Fitting a minibinder to a bacterial cyclase/dehydrase

A leucine sits at the end of a strand in this bacterial cyclase/dehydrase, just before a glycine-proline turn, and side chains from two binder helices gather around it. The binder has 69 residues in three helices, and each step below alters the best design so far, called the template. All structures and outcomes come from comparing computer predictions, and none is measured.

The target sequence: MPIYEKRSRIAATPERVFAFHEAPDALERLTPPWESARVLEKSAGIDVGAKVALVMRLGPVSIRWDAEHTAYEKGRMFQDVQRKGPFRKWEHTHTMLPDGEGGCWLVDRIDYEVPLGKLGTWVADRMVRKRLERMFTYRHDLTRRACEERT

The starting binder: MTARERFEDLIWAIAHFLLRAKRAARGTPAYSLVSFITFLFQDAFGPDYRRAAARRGISEEDDEEDADQ

Backbone model:
Amino acid sequence: MPIYEKRSRIAATPERVFAFHEAPDALERLTPPWESARVLEKSAGIDVGAKVALVMRLGPVSIRWDAEHTAYEKGRMFQDVQRKGPFRKWEHTHTMLPDGEGGCWLVDRIDYEVPLGKLGTWVADRMVRKRLERMFTYRHDLTRRACEERT
Amino acid sequence: MTARERFEDLIWAIAHFLLRAKRAARGTPAYSLVSFITFLFQDAFGPDYRRAAARRGISEEDDEEDADQ
């Protein structure tokens, strides 16, 4: 079962990093400018049961992606899963761990399955991982810049 | 016409084929597969599609968006 994981050290408290992700406009801010995704609908907050609908476009073709939040621990973690979208399975766990020095490990873990046979899965996995690495590099860099900002 | 432009035109044609395939697959198990192929294709060739569309005078706003249920 494919797992993508990225972890970065951020010189800010787990609570500050978590609050950055919980902000009302966080999803829009964390979406890279090269991604065609738009937020169609979202619940207030990221509590269990909160929902998000995205649409991604390739010209006239669109892909709707519906997600629902399934776990929440304030200041430490939250999790969302795909309910409708391009994957067979997609579970994204966001974790903010203390680093023992007043900072934070930001960990993004995605457990996913693609809707293909064994050979197709093997080929597609490289493409998915490359896209995720590019996306989460952007997200972690943005989070670092925003949370480590001097006062 | 350059080789790059021929490739971009092929990408444009494939995107429009994916639209037809998505419509045909609606309400079937194949819908997820077509959606995933579109997801990969958009990542790999989105810029090429946009260049081909621009040569045809088509902006992202002008492209008809498929209603997705």
């Amino acid at each position: 079962m494919p797992i993508y994981e990225k972890r970065s050290r951020i010189a800010a408290t787990p609570e500050r990093v978590f609050a950055f992700h919980e902000a009302p406009d966080a999803l829009e801010r964390l979406t890279p400018p090269w991604e065609s995704a738009r937020v169609l609908e979202k619940s207030a907050g990221i509590d269990v049961g909160a929902k998000v609908a995205l649409v991604m476009r390739l010209g006239p073709v669109s892909i709707r992606w519906d997600a629902e939040h399934t776990a929440y621990e304030k200041g430490r973690m939250f999790q969302d899963v795909q309910r409708k979208g391009p994957f067979r399975k997609w579970e994204h766990t966001h974790t903010m761990l203390p680093d023992g020095e007043g900072g934070c490990w930001l960990v993004d873990r995605i457990d996913y399955e693609v809707p293909l046979g064994k050979l197709g899965t093997w080929v597609a996995d490289r493409m998915v991982r490359k896209r995720l690495e590019r996306m989460f590099t952007y997200r972690h860099d943005l989070t670092r810049r925003a949370c480590e900002e001097r006062t | 016409m350059t080789a790059r432009e021929r490739f971009e035109d092929l990408i444009w044609a494939i995107a429009h084929f994916l639209l037809r395939a998505k419509r045909a697959a609606r309400g079937t198990p194949a819908y997820s597969l077509v959606s995933f192929i579109t997801f990969l294709f958009q990542d790999a060739f989105g810029p090429d599609y946009r260049r081909a569309a621009a040569r045809r005078g088509i902006s992202e706003e002008d492209d008809e968006e498929d209603a997705d249920q």

Glu65→Asp, in the binder's third helix, ranks level with the start and is not kept. The glutamate only grazes target Arg57 and Pro60, while the shorter aspartate forms a salt bridge with Arg57. Packing lost at binder Ala15 and Leu19 may offset that gain.

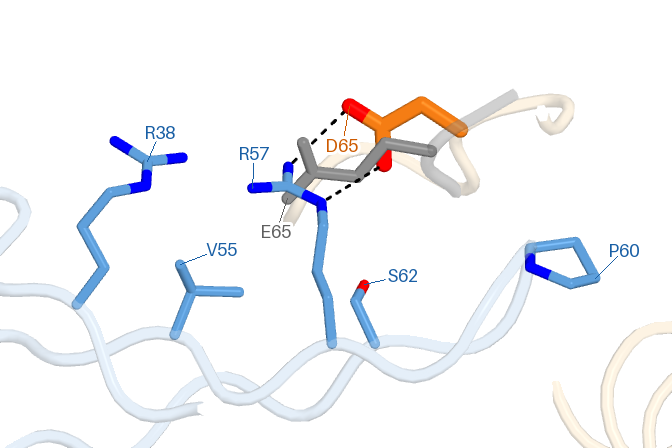
Glu65→Asp near target Arg57 and Pro60, with the old side chain gray, the new one orange and target residues blue. Throughout, dashed lines are the polar contacts of just the one model drawn; a bond that most other predictions lack is treated as absent in the text.

Ala15→Arg + Phe36→Asn ranks far lower. In the template, Ala15 on the first helix rests against that central target leucine, Leu58, and Phe36 on the second fills a hydrophobic patch including target Pro86, Phe87, Val114 and Pro115. The variant cannot be placed reliably. Polar side chains probably suit neither greasy spot, though either swap could be responsible.

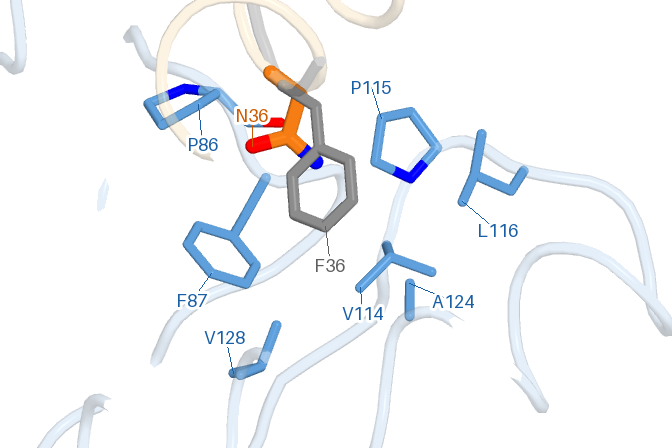
Phe36→Asn, overlaid on the template's pose, among target Pro86, Phe87, Val114 and Pro115.

Phe41→Met, in the second helix, ranks higher and becomes the template. The ring lay against target Leu58, whereas the flexible methionine hardly reaches it. The gain belongs to this swap alone, but the contacts do not explain it.

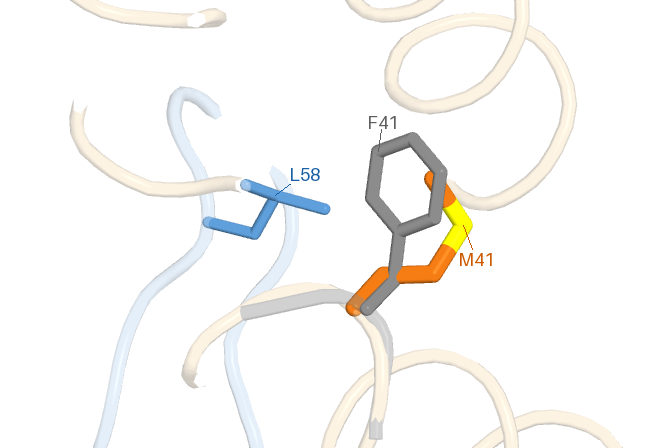
Phe41→Met beside target Leu58.

With Ser32→Arg + Asp43→Gly, both in the second helix, the design ranks higher, and the pair is kept. Where serine only skimmed the surface, arginine lies along target Pro86 and Pro115 and hydrogen bonds to the backbone of Gly85 and Phe87. Glycine gives up a salt bridge with target Arg131 but also removes a negative charge near target Glu35. Longer reach, relieved repulsion or both may help.

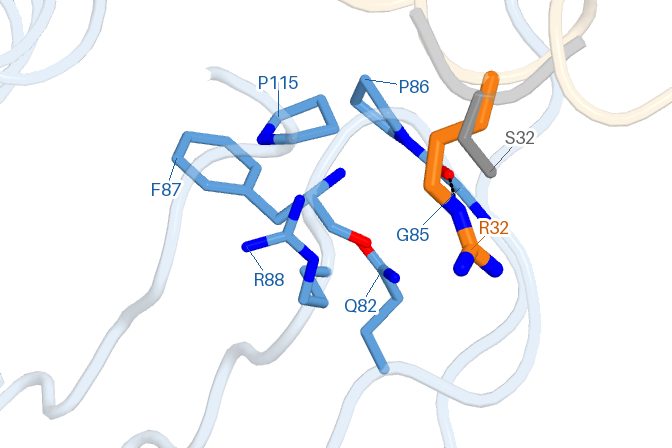
Ser32→Arg with target Gly85, Pro86, Phe87 and Pro115.

Ala15→Val + Asp63→Glu ranks higher and is carried forward. Valine offers target Leu58 more hydrocarbon than alanine did. In the third helix, glutamate stays against target Gly59 and Pro60 and adds a hydrogen bond from its backbone to target Arg57. Binder Thr38 now meets Leu58 too, suggesting that the pair gives a snugger fit around the turn.

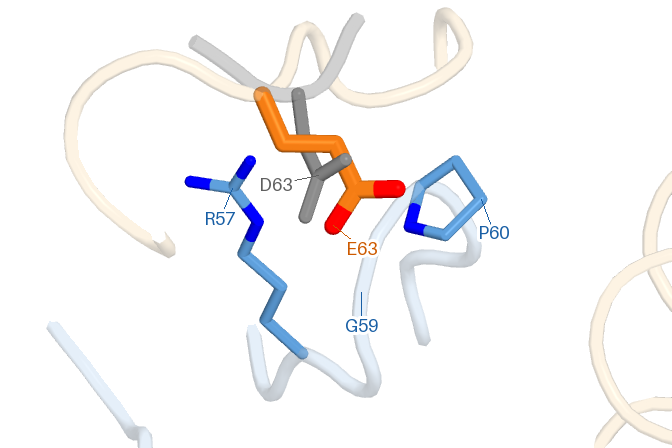
Asp63→Glu beside target Arg57, Gly59 and Pro60.

Asp68→Glu, near the binder's C-terminus, leaves the rank about the same, so the template stands. Glutamate loses a hydrogen bond to the backbone of target Arg64 and spreads its packing to Ser62 and Ile63, apparently an even trade.

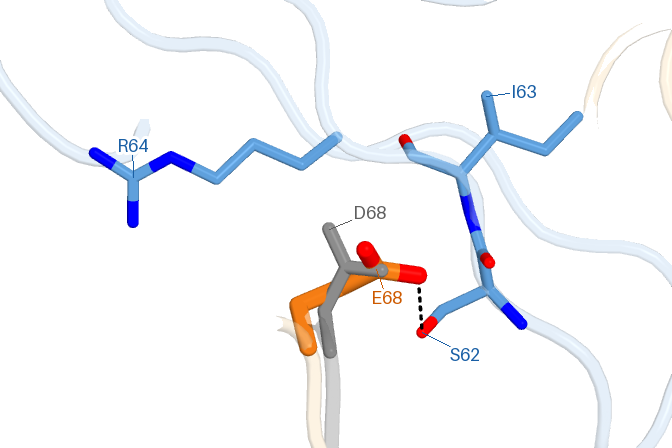
Asp68→Glu along target Ser62, Ile63 and Arg64.

Val15→Lys + Lys22→Ala + Met41→Arg ranks far lower, and the variant has no dependable placement. Judging from the template, it puts positive charges near the hydrophobic target Leu58 and removes the first-helix lysine's hydrogen bonds to target Ser62. Charge is the likelier problem, although the swaps are not tested apart.

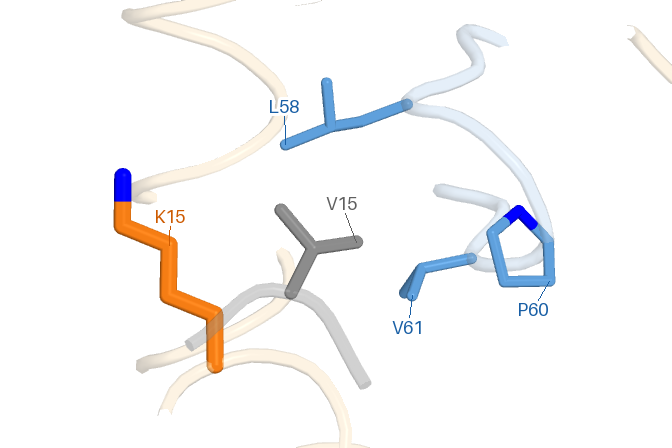
Val15→Lys, overlaid on the template's pose, near target Leu58, Pro60 and Val61.

Thr38→Ile + Arg50→Val, both in the second helix, sends the design much lower. Isoleucine touches target Leu58, Val61 and Ile63 just as threonine did, and position 50 stays at the fringe. Elsewhere, binder Lys22 loses a hydrogen bond to target Ser62, and binder Glu65 its salt bridge to target Arg57. These modest changes do not account for so large a fall.

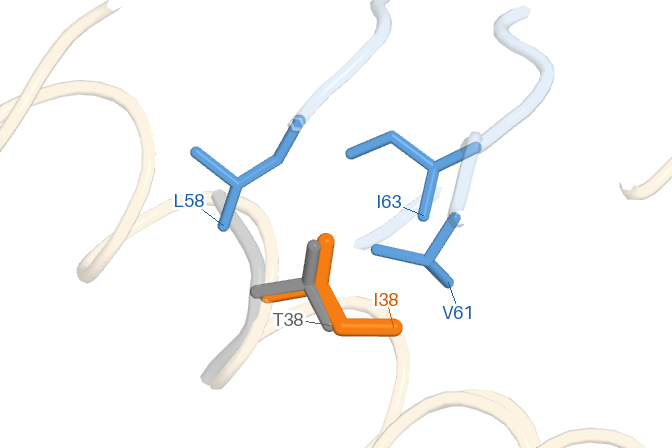
Thr38→Ile with target Leu58, Val61 and Ile63.

Phe39→Tyr + Tyr49→Gln, on the same helix, ranks lower. The new tyrosine keeps phenylalanine's place among target Met56, Trp65, Pro86, Phe87 and Arg131, but brings a hydroxyl into a mostly nonpolar pocket. Glutamine holds target Leu58 and Gly59 and lets go of Pro60. Burying the hydroxyl or losing the ring over the turn could each carry a cost.

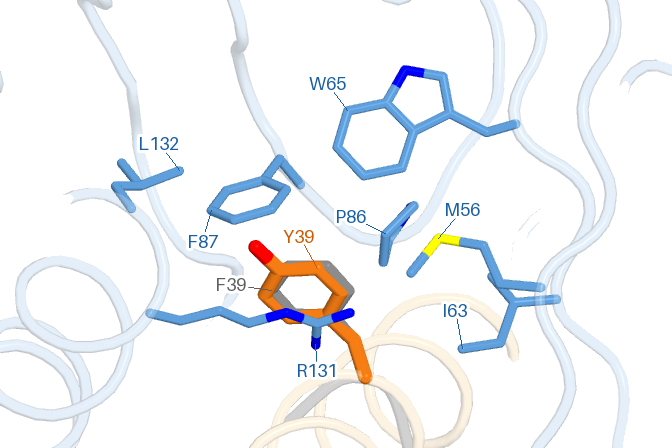
Phe39→Tyr among target Met56, Trp65, Pro86, Phe87 and Arg131.

Leu18→Phe + Ala44→Met also ranks lower. On the first helix, leucine's faint touch on target Val61 gives way to no lasting contact, while on the second, methionine settles against target Met127, which alanine scarcely reached. The contacts offer no clear cause, though the extra bulk may fit poorly within the binder.

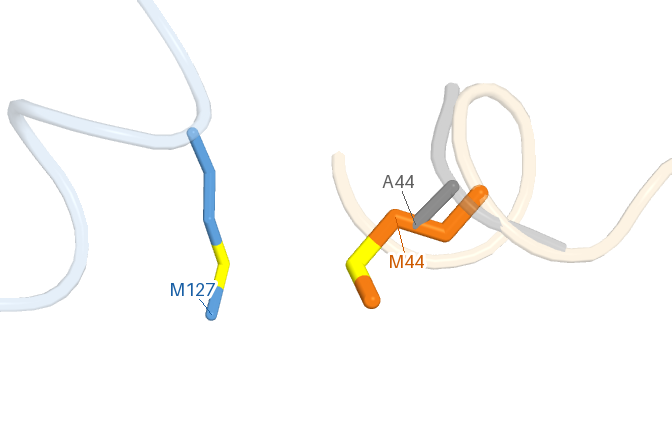
Ala44→Met beside target Met127.

The rank holds steady with Leu18→Ile + Asp66→Lys, and neither swap is kept. Isoleucine makes fuller contact with target Val61, but lysine, in the third helix, loses the hydrogen bonds that aspartate's backbone made to target Pro60 and Ser62. Gain and loss may cancel.

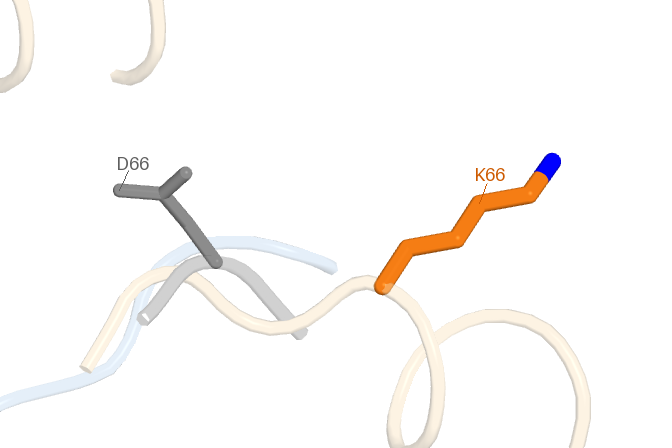
Asp66→Lys, with the old binder overlaid on the new pose and no target residue near enough to draw.

Arg32→Gln + Gln42→Gly + Glu65→Asp ranks alongside the template, which stays. Glutamine at 32 reproduces arginine's hydrogen bonds to the backbone of target Gly85 and Phe87, so those bonds seem to need reach and a donor more than charge. Glycine in the second helix drops hydrogen bonds to target Arg57 and Arg131, and aspartate drops salt bridges to target Arg38 and Arg57, with no evident net cost.

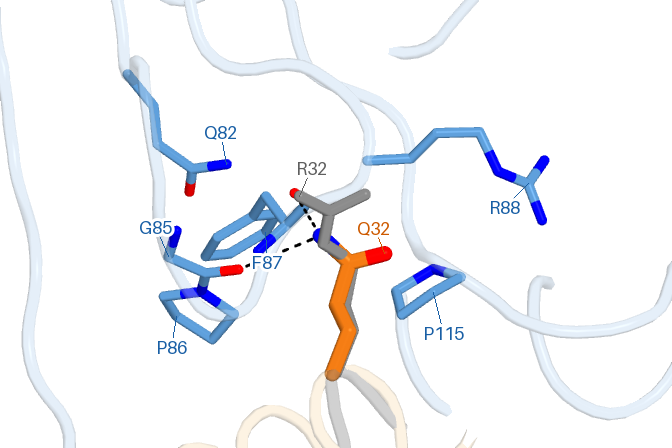
Arg32→Gln with target Gly85, Pro86, Phe87 and Pro115.

Ser35→Met + Phe36→Leu + Glu64→Pro comes out about even and is set aside. Methionine, in the second helix, keeps serine's contact with target Pro86 and extends to Ile63. Leucine covers much of the phenylalanine's patch but misses target Ala124 and Val128, and position 64 in the third helix remains peripheral. In this company, a smaller hydrophobic residue seems adequate at 36.

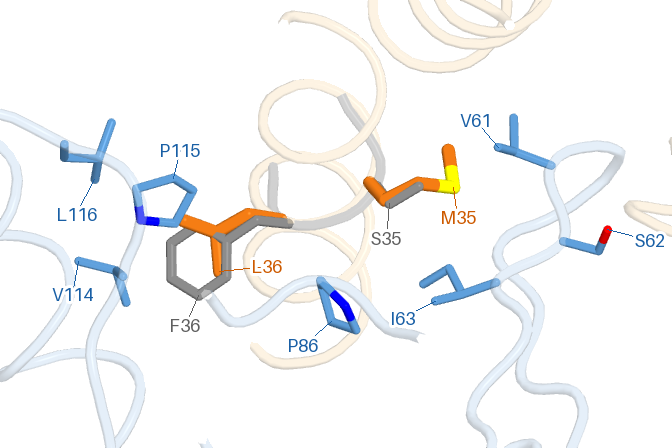
Phe36→Leu and Ser35→Met near target Ile63, Pro86, Val114 and Pro115.

Lys22→His + Asp66→Ser ranks about the same, leaving the template in place. Histidine trades lysine's hydrogen bonds to target Ser62 for packing against Val61, and serine has no persistent partner. The polar links to Ser62 therefore look replaceable.

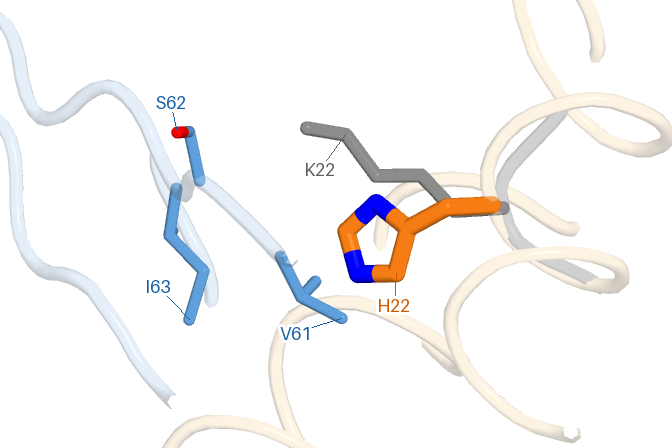
Lys22→His beside target Val61, Ser62 and Ile63.

Gly46→Tyr + Tyr49→Phe moves the design lower. The new second-helix tyrosine merely brushes target Ser36, Arg57 and Leu58, adding bulk with little packing. Phenylalanine retains target Leu58 and Gly59 but loses Pro60. Either crowding at 46 or the missing hydroxyl at 49 may matter.

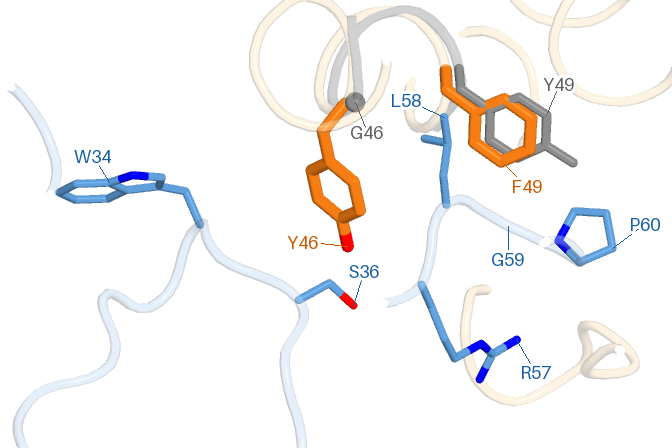
Tyr49→Phe and Gly46→Tyr near target Ser36, Arg57, Leu58, Gly59 and Pro60.

Tyr49→Gln + Glu60→His ranks lower. Glutamine now reaches only target Leu58. Histidine, in the third helix, leans on target Gly59 and Pro60 but lacks the hydrogen bond from glutamate's backbone to target Arg57. Each variant that replaces binder Tyr49 has fallen, which suggests the tyrosine is useful, though it is never swapped alone.

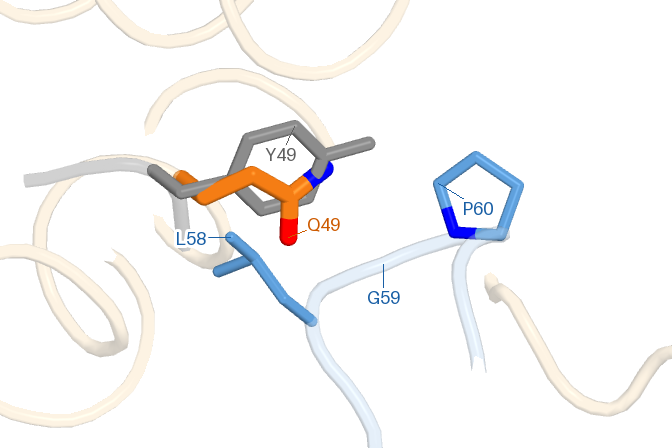
Tyr49→Gln with target Leu58, Gly59 and Pro60.

Ser35→Leu + Phe36→Tyr + Asp66→Leu ranks higher and becomes the template. Leu35 spans target Ile63 and Pro86, where serine met only the proline. Tyr36 holds target Pro86, Phe87, Val114 and Pro115 while releasing Leu116, Ala124 and Val128. Leu66 exchanges backbone hydrogen bonds for packing against target Pro60, joined by binder Ala67. Covering Ile63 and Pro60 with hydrocarbon may help, but methionine at 35 also reached Ile63 without a net gain, and no single swap can take the credit.

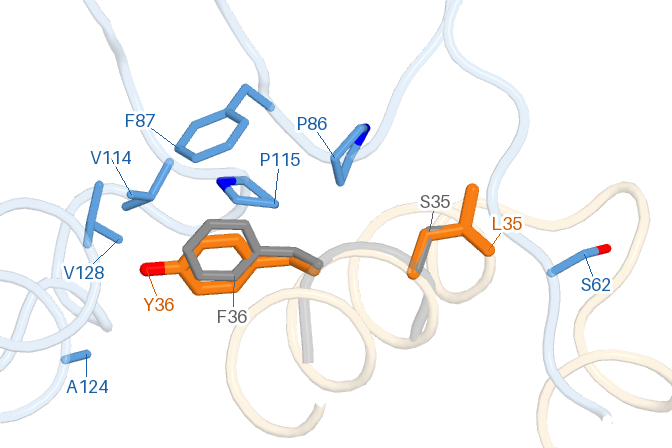
Phe36→Tyr and Ser35→Leu with target Pro86, Phe87, Val114 and Pro115.

This design is the best of the series, ranking far higher than the start, with a confidently predicted interface. It carries Ala15→Val + Ser32→Arg + Ser35→Leu + Phe36→Tyr + Phe41→Met + Asp43→Gly + Asp63→Glu + Asp66→Leu.

Its sequence: MTARERFEDLIWAIVHFLLRAKRAARGTPAYRLVLYITFLMQGAFGPDYRRAAARRGISEEDEEELADQ

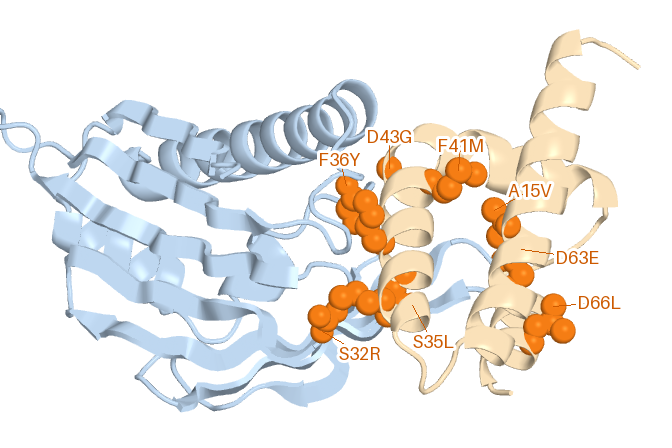
The whole final complex, with the target pale blue, the binder pale orange and side chains that differ from the start as orange spheres.

The predictions favor a binder that covers two neighboring hydrophobic surfaces. Around the target's Leu58 and its turn, they favor a small nonpolar side chain at binder position 15, leucine at 19, threonine at 38, methionine over phenylalanine at 41 and tyrosine at 49, with Glu63 and Leu66 resting on target Pro60. Around target Pro86 and Phe87, they favor phenylalanine at binder position 39, a ring or sizeable hydrophobic group at 36, leucine at 35 and a long hydrogen bond donor at 32. Polar contacts from binder positions 22, 42, 65 and 68 appear negotiable.

Most of these preferences rest on grouped swaps, as do the cautions. The modelled results argue against positive charges at binder positions 15 and 41, a small polar residue at 36, extra bulk at 44 or 46, and replacing Tyr49.